# Editing a nanobody against an XRE family transcriptional regulator

The starting design was a nanobody set against helices and neighbouring strands of an XRE family transcriptional regulator from *Paenibacillus mucilaginosus*. All structures and outcomes here were computed, not measured.

Target: MVGVKKAVIKKEVLLSEMKRKKVLSMKELASNTGISQSTLSLIMNGKRSPGSKVIGSMIAYFECSFERLFFYDTPLTKVNNK

Starting nanobody: EVQLVESGGGVVQPGGSLRLSCAASGSIYSDNFMAWYRQAPGKQRELVALINSDGNAFSADSVKGRFTISRVNAKDTVYLQMNSLRPEDTALYYCYMFQSRGGLVSVYWGQGTLVTVSS

Folding the sequences together gives this model.
Amino acid sequence: MVGVKKAVIKKEVLLSEMKRKKVLSMKELASNTGISQSTLSLIMNGKRSPGSKVIGSMIAYFECSFERLFFYDTPLTKVNNK
Amino acid sequence: EVQLVESGGGVVQPGGSLRLSCAASGSIYSDNFMAWYRQAPGKQRELVALINSDGNAFSADSVKGRFTISRVNAKDTVYLQMNSLRPEDTALYYCYMFQSRGGLVSVYWGQGTLVTVSS
């Protein structure tokens, strides 16, 4: 119940942080973080939810908060917008 | 549900050392990382160090070479060894855990332990 949420990467923030660190490609990001290119591609395309190792590596590399790079998405449960 | 309990904070002289501990209890999944954040008065909370469940560790540039994070998975406990302490290290230090299972995530914070480095 609490904590049953999906982490989704903030693409624009990631690209901005990559520019700040002068990381020019996903291949370079993969090399610098130790995350495979295929995993990064799946995460960027929304086809894979990042786990703790991916999230931890990114937070460590960019020295930022989880909330800087990711947001929670409520999977399938509908809730009134009030 | 996970609870995090920090200990080990206190008052030390510059150049001194402290070891912080954080014990996690509850429903702990294998896919996790633990970290230490700190917040000094009037400043934003910042990452200090992070360690994943397989032992790969990171320390922020501001503390690199002085602070070392470690963990004992059998006890679900993370430590922060703080050496060569400086007045600017004075802050409330928070334990943090991220865990995931089946693509779903949860985040937990401790209450914090105060570290004061007196000049």
């Amino acid at each position: 119940m609490v904590g049953v949420k999906k982490a989704v990467i903030k693409k624009e923030v990631l690209l901005s942080e990559m520019k700040r660190k002068k990381v020019l490609s996903m291949k370079e990001l993969a090399s610098n973080t130790g995350i495979s290119q295929s995993t990064l591609s799946l995460i960027m395309n929304g086809k894979r939810s990042p786990g703790s190792k991916v999230i931890g590596s990114m937070i460590a590399y960019f020295e930022c908060s989880f909330e800087r790079l990711f947001f929670y998405d409520t999977p399938l449960t509908k809730v009134n917008n009030k | 549900e996970v609870q995090l309990v920090e200990s080990g904070g206190g008052v030390v002289q510059p150049g001194g050392s402290l070891r912080l501990s954080c014990a996690a209890s509850g429903s702990i999944y294998s896919d996790n990382f633990m970290a230490w954040y700190r917040q000094a008065p009037g400043k934003q909370r910042e990452l200090v160090a992070l360690i994943n469940s397989d032992g790969n560790a990171f320390s922020a540039d501001s503390v690199k070479g002085r602070f070392t994070i470690s963990r004992v998975n059998a006890k679900d406990t993370v430590y922060l060894q703080m050496n060569s302490l400086r007045p600017e290290d004075t802050a409330l230090y928070y334990c943090y855990m991220f865990q995931s299972r089946g693509g779903l995530v949860s985040v937990y914070w401790g209450q914090g332990t105060l570290v004061t480095v007196s000049s």

Numbering runs sequentially along each chain, without an antibody scheme. Binder Phe33 (CDR1), Leu47 (framework), Leu50 and Phe58 (CDR2), and Phe98 (CDR3) covered the largely helical stretch from target Ser52 to Phe66. Further along CDR3, Val105 paired backbones with target Lys5. Each variant was built on the running best, and its edits were carried forward only if it beat that design.

## p.Phe33Asp and p.Phe98Ala

Binder Phe33 lay against target Ser52, Ile55, Gly56 and Ile59, and binder Phe98 against target Ser52, Ile55 and Phe66. Against the running best, this pair lost heavily on predicted binding. No reliable pose emerged, plausibly because a nonpolar patch lost both covering rings.

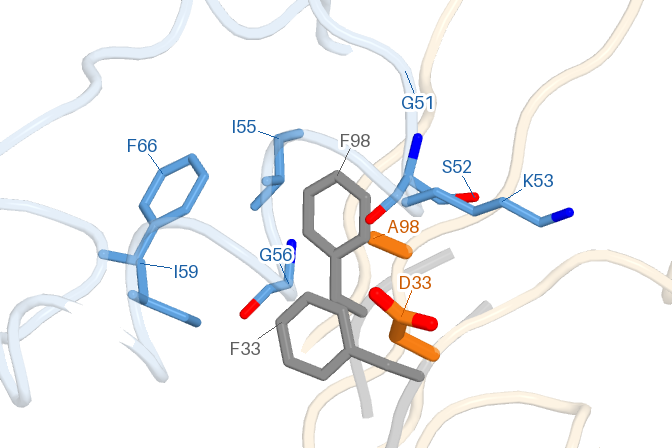
The p.Phe33Asp and p.Phe98Ala sites, with old side chains gray, new ones orange, and target residues, including Ile55, Ile59 and Phe66, blue. The close-ups each come from a single predicted structure, whose polar contacts are dashed; the discussion ignores those that don't recur across predictions.

## p.Phe98Tyr and p.Ser100Met

Binder Phe98 touched target Ser52, Ile55 and Phe66, while Ser100 grazed target Gly51. Checked in silico, the pair looked like a downgrade. Tyr98 kept the same partners and Met100 settled against target Gly51, so these contacts do not explain the loss.

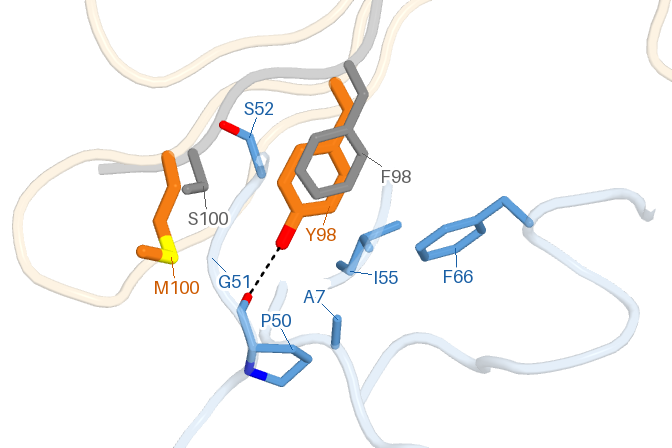
Edits p.Phe98Tyr and p.Ser100Met beside target Gly51, Ile55 and Phe66.

## p.Leu50Ile and p.Asn56Thr

Binder Leu50 rested on target Gly56 and Ile59, and Asn56 brushed target Lys53. The edits gave a worse predicted binder. Ile50 traded target Gly56 for Ala60, and Thr56 made no lasting contact. Side chains branching near the backbone may fit this helix less well.

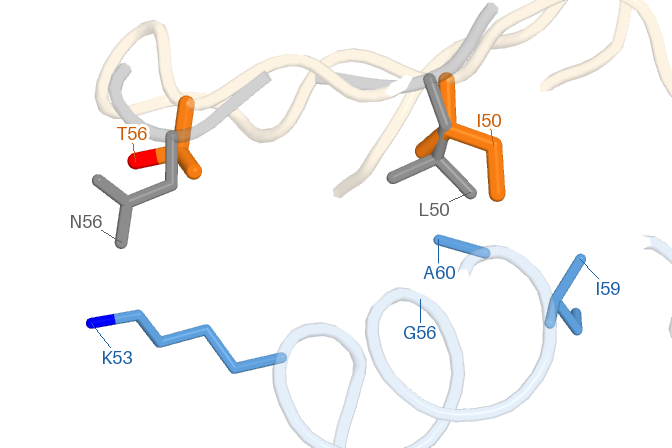
Edits p.Leu50Ile and p.Asn56Thr with target Lys53, Gly56, Ile59 and Ala60.

## p.Phe33Arg and p.Phe58Tyr

Binder Phe33 covered target Ile55 and Ile59, while Phe58 met target Ala60 and Glu63. Scored against the target, the variant showed a large loss in predicted affinity. It could not be placed confidently, perhaps because arginine brought charge onto nonpolar surface.

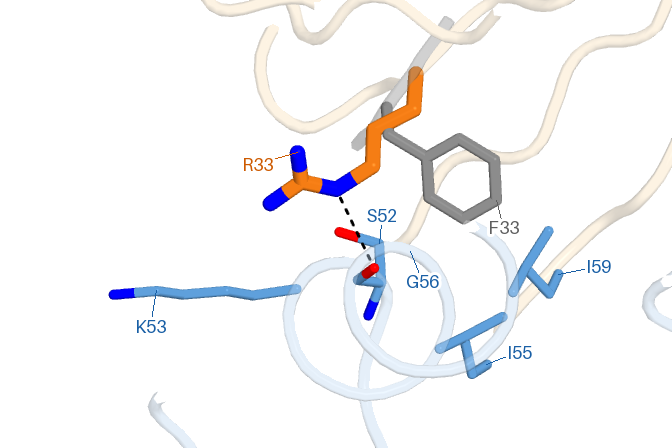
Edit p.Phe33Arg near target Lys53, Ile55 and Ile59.

## p.Asp31Ala, p.Phe33Thr and p.Gly103Ser

Binder Asp31 hydrogen-bonded to target Ser52, Phe33 covered the helix, and Gly103 skimmed target Lys5, Lys6, Ala7 and Ser49. Versus the running best, modelled binding was far weaker. The pose was uncertain. Threonine may be too small to replace the ring, though the other edits could have contributed.

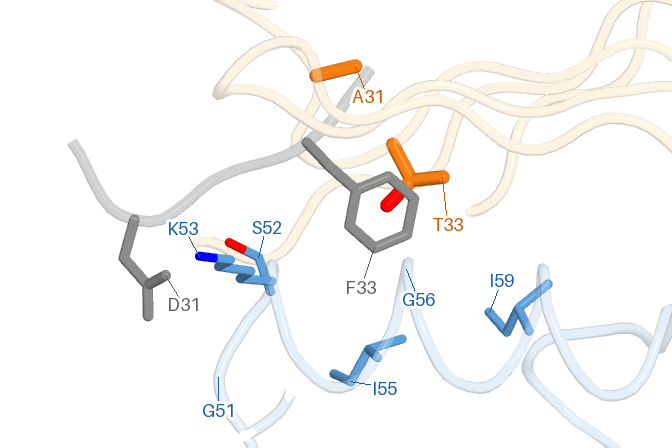
Edits p.Phe33Thr and p.Asp31Ala with target Ser52, Ile55 and Ile59.

## p.Phe58Leu and p.Leu104Trp

Binder Phe58 touched target Ala60 and Glu63, and Leu104 touched target Val4 and Lys5. Should both edits be made, recognition was predicted to deteriorate sharply. No dependable pose was available to distinguish the cost of a lost ring from possible crowding by tryptophan.

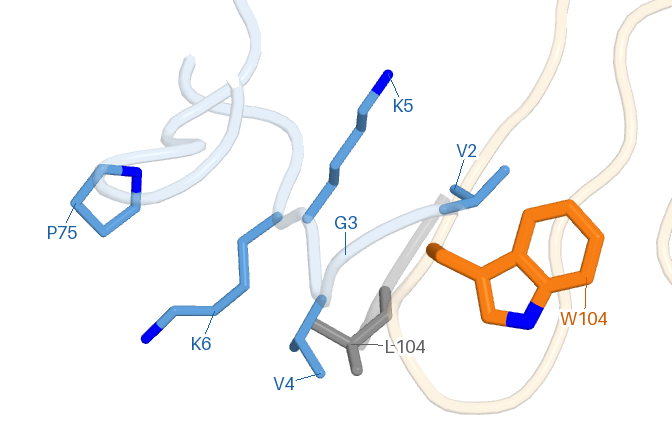
Edit p.Leu104Trp beside target Val4, Lys5 and Pro75.

## p.Tyr96Gly and p.Ser106Arg

Binder Tyr96 grazed target Phe66, while Ser106 had no regular partner. Against the running best, the pair lost on predicted binding. Arg106 reached target Val4, but Gly96 made no steady contact and binder Phe98 left target Ser52 and Ile55. Tyr96 may help position that nearby ring.

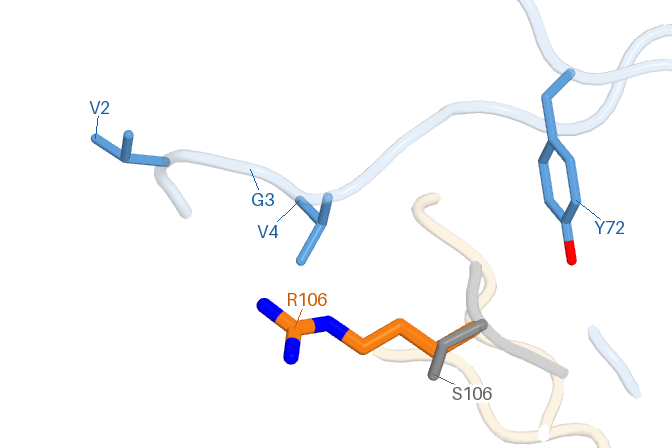
Edit p.Ser106Arg with target Val4 and Tyr72.

## p.Asp31Asn and p.Phe58Gln

Binder Asp31 hydrogen-bonded to target Ser52, and Phe58 leaned on target Ala60 and Glu63. In silico, the variant looked like a downgrade. Asn31 lost the hydrogen bonds, and Gln58 retained only target Ala60. Either change could account for the decline.

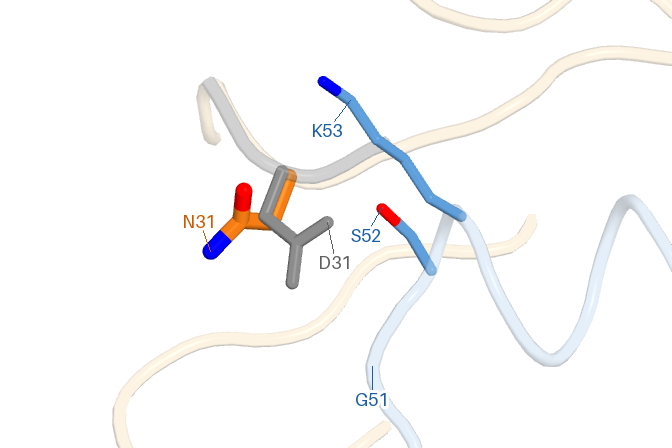
Edit p.Asp31Asn near target Gly51, Ser52 and Lys53.

## p.Leu104Ser and p.Ser106Asn

Binder Leu104 sat against target Val4 and Lys5, while Ser106 lacked a steady contact. The edits gave a better predicted binder, which became the running best. Ser104 hydrogen-bonded to the backbone of target Gly3 and Lys5, Asn106 brushed target Lys5, and binder Val105 gained contact with target Lys6. Exposed backbone may suit a small polar partner better than leucine.

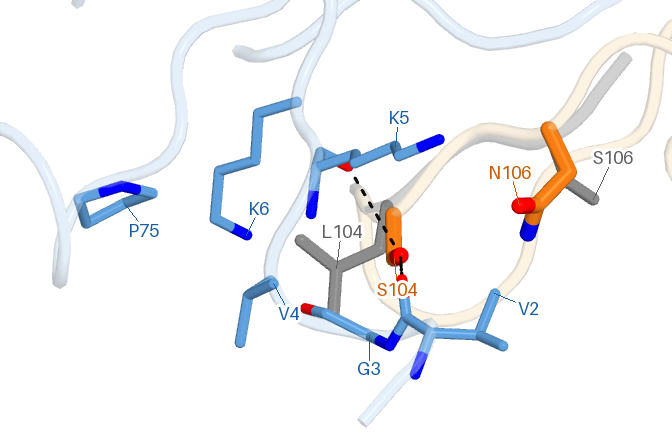
Edits p.Leu104Ser and p.Ser106Asn along target Gly3, Val4 and Lys5.

## p.Phe58Ile and p.Ser100Gly

Binder Phe58 met target Ala60 and Glu63, and Ser100 lightly touched target Gly51 and Ser52. Scored against the target, this variant suffered a large loss in computed affinity. It had no convincing pose. As with leucine earlier, a branched side chain may have substituted poorly for the flat ring.

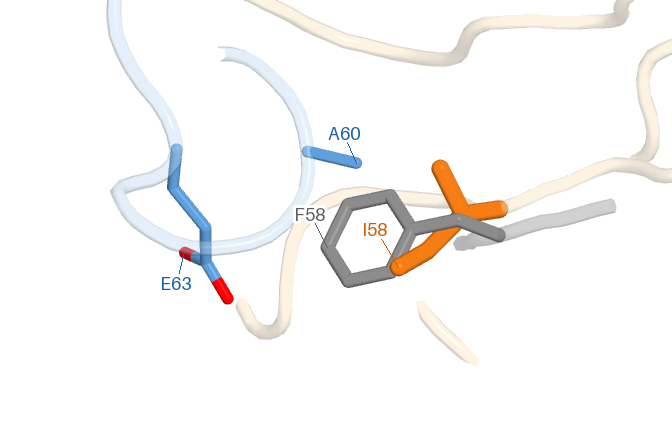
Edit p.Phe58Ile with target Ala60 and Glu63.

## p.Phe58Tyr, p.Gly103Trp and p.Ser104Asp

Binder Phe58 touched target Ala60 and Glu63, Gly103 skimmed target Lys5, Lys6 and Ser49, and Ser104 bonded to the backbone of target Gly3 and Lys5. Versus the running best, predicted binding was stronger, and all three edits were kept.

Tyr58 added a hydrogen bond to target Glu63, and Trp103 spread over target Lys6, Lys47, Arg48 and Ser49. Asp104 had no stable partner, and binder Val105 lost its backbone bond to target Lys5. The new bond and broader packing presumably outweighed those losses.

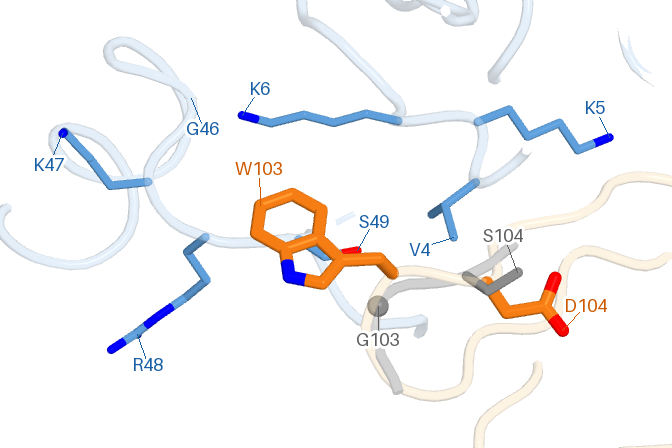
Edits p.Gly103Trp and p.Ser104Asp near target Lys5, Lys6, Arg48 and Ser49.

## p.Ser100Gly and p.Val107Thr

Binder Ser100 grazed target Pro50 and Gly51, while Val107 rested on target Phe66 and Glu67. With both edits made, recognition was predicted to improve, and this became the running best.

Thr107 hydrogen-bonded to target Tyr72 through backbone and side chain, while Gly100 made only light contact. Binder Trp103 now met target Lys5 and Thr74, although binder Asp31 lost its bonds to target Ser52. Threonine offers a hydroxyl at about valine's size, and glycine may have let the loop resettle.

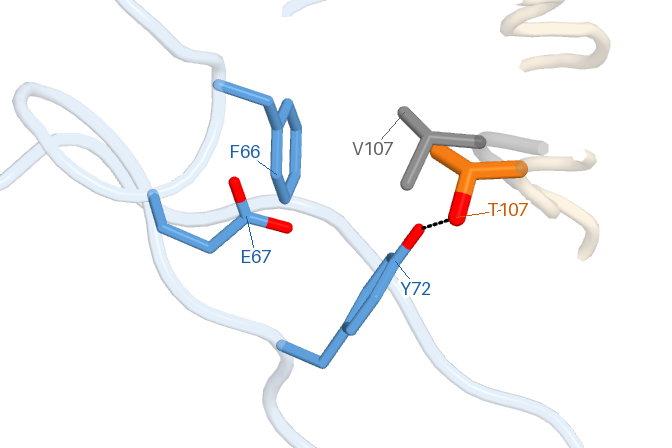
Edit p.Val107Thr with target Phe66, Glu67 and Tyr72.

## p.Tyr96Leu and p.Asn106Gln

Binder Tyr96 brushed target Phe66, and Asn106 by now hydrogen-bonded to target Lys5. Against the running best, the pair lost badly on predicted binding. No trustworthy pose resulted. Leucine may have supported the loop poorly, or the longer glutamine may have overshot its partner.

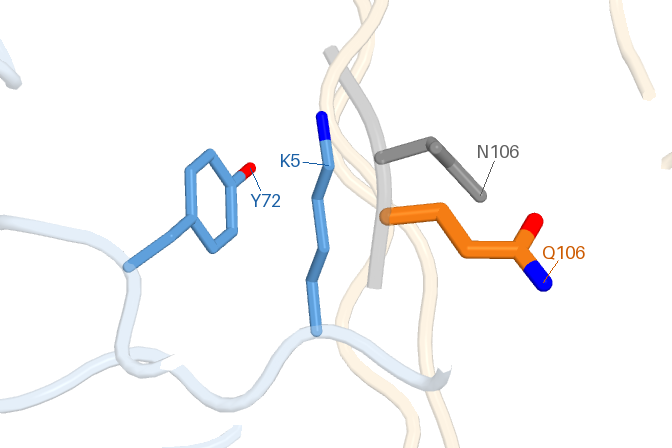
Edit p.Asn106Gln beside target Lys5 and Tyr72.

## p.Phe33Ala and p.Trp103Asn

Binder Phe33 covered the helix, and Trp103 lay against target Val4, Lys5, Lys6, Thr74 and Pro75. Checked in silico, this looked like a severe downgrade. The binder could not be placed reliably, probably because separate patches each lost a large ring.

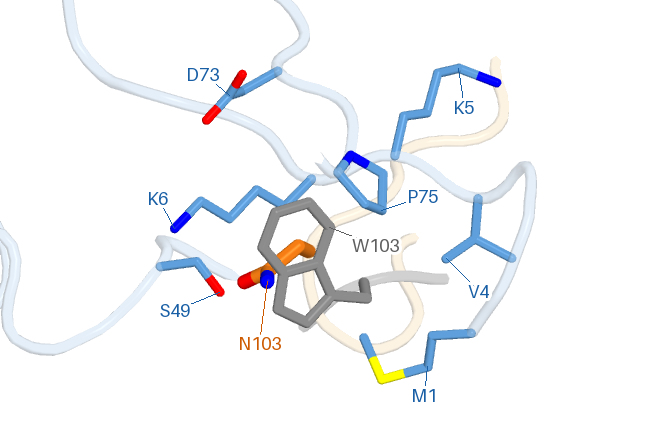
Edit p.Trp103Asn, overlaid on the earlier design's pose, near target Val4, Lys6 and Pro75.

## p.Phe33Asn, p.Tyr58Lys and p.Thr107Val

Binder Phe33 covered target Ile55 and Ile59, while Tyr58 and Thr107 hydrogen-bonded to target Glu63 and Tyr72, respectively. The result was a far worse predicted binder. Its pose was unresolved, and with packing and hydrogen-bonding groups replaced together, no single cause could be assigned.

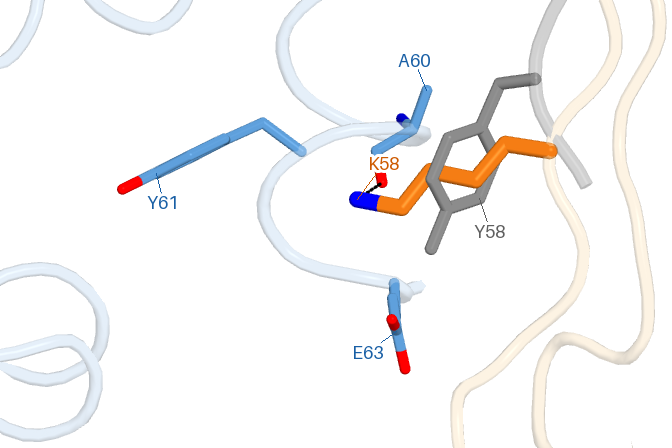
Edit p.Tyr58Lys with target Ala60, Tyr61 and Glu63.

## p.Asp54Glu and p.Trp103Thr

Binder Asp54 formed a salt bridge with target Lys53, and Trp103 spanned target Val4, Lys5, Lys6, Thr74 and Pro75. Scored against the target, the variant lost predicted affinity. Glu54 preserved the bridge. Thr103 kept the backbone bond to target Lys5 but packed against only target Val4 and Lys6, making reduced coverage the likelier cause.

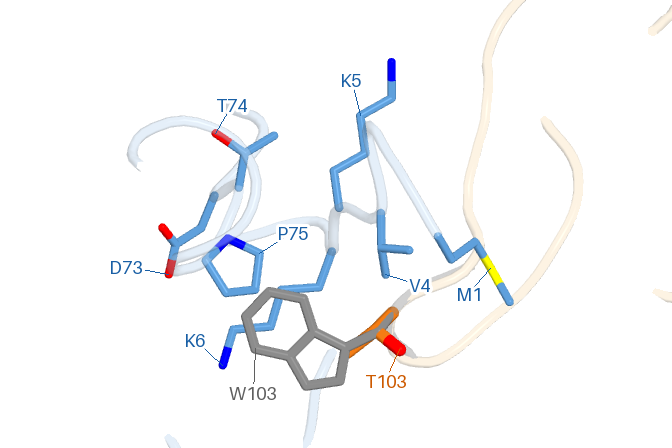
Edit p.Trp103Thr near target Val4, Lys6, Thr74 and Pro75.

## p.Tyr58Phe and p.Val105Arg

Binder Tyr58 bonded to target Glu63, while Val105 paired backbones with target Lys5 and touched target Lys6 and Tyr72. Versus the running best, computed binding was much weaker. The pose shifted: Phe58 kept only target Ala60, Arg105 scarcely reached target Lys5, and binder Trp103 and Asp104 lost contacts. A long cation probably fitted poorly beside the lysines.

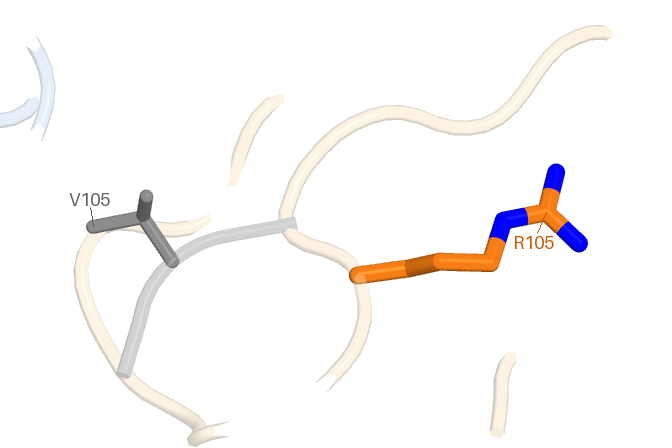
Edit p.Val105Arg, with the old binder overlaid on the new pose and no target residue close enough to draw.

## p.Asn52Pro and p.Tyr58Phe

Binder Asn52 skimmed target Ser52, Lys53, Gly56 and Ser57, and Tyr58 bonded to target Glu63. Should these edits be made, recognition was expected to deteriorate greatly. Pro52 had no lasting contact, and Phe58 kept its packing without the hydrogen bond. Proline may also have strained CDR2.

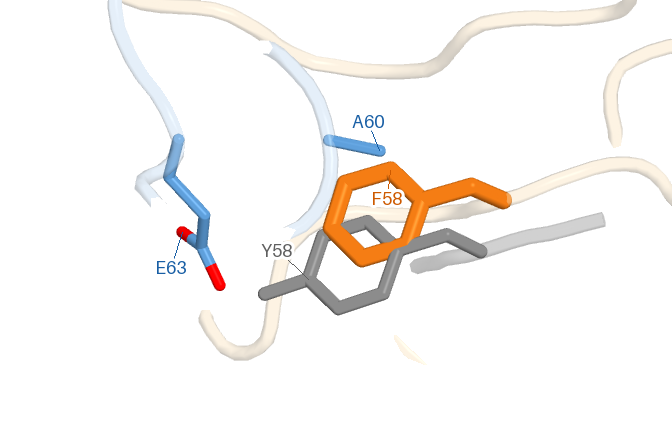
Edit p.Tyr58Phe beside target Ala60 and Glu63.

## p.Tyr58Phe and p.Trp103Gly

Binder Tyr58 engaged target Ala60 and Glu63, while Trp103 bridged the segments around target Lys5 and Thr74. Against the running best, the pair lost on predicted binding. Phe58 touched only target Ala60, and Gly103 retained just the backbone bond to target Lys5. This milder decline suggests that Arg105 and Pro52 contributed to the larger losses seen with p.Tyr58Phe.

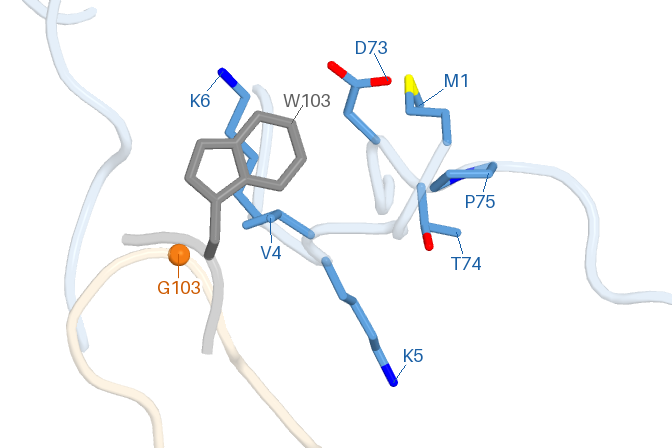
Edit p.Trp103Gly near target Lys5, Thr74 and Pro75.

## The final design and what this target wants

The overall best carried p.Phe58Tyr, p.Ser100Gly, p.Gly103Trp, p.Leu104Asp, p.Ser106Asn and p.Val107Thr. It was predicted to bind far better than the start, with a confidently modelled interface.

Final nanobody: EVQLVESGGGVVQPGGSLRLSCAASGSIYSDNFMAWYRQAPGKQRELVALINSDGNAYSADSVKGRFTISRVNAKDTVYLQMNSLRPEDTALYYCYMFQGRGWDVNTYWGQGTLVTVSS

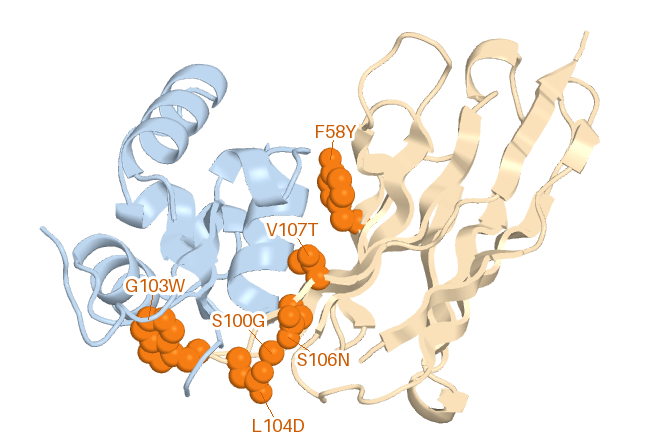
The final complex, with the target pale blue, the binder pale orange, and side chains differing from the start as orange spheres.

On the helical face, the predictions favored aromatic rings at binder positions 33 and 98, with Leu47 and Leu50, covering target Ile55, Ile59 and Phe66. Around that patch, they favored an acid at binder position 54 for target Lys53 and tyrosine at 58 for target Glu63.

Along the strands, they favored CDR3 backbone bonds to target Lys5, a broad ring at binder position 103, compact valine at 105, and short polar side chains at 106 and 107 for target Lys5 and Tyr72.

They disfavored small or polar replacements for binder Phe33, removing the rings at 58, 96 or 103, arginine at 105 and proline at 52. Because every variant combined edits, each single-position preference remains an inference.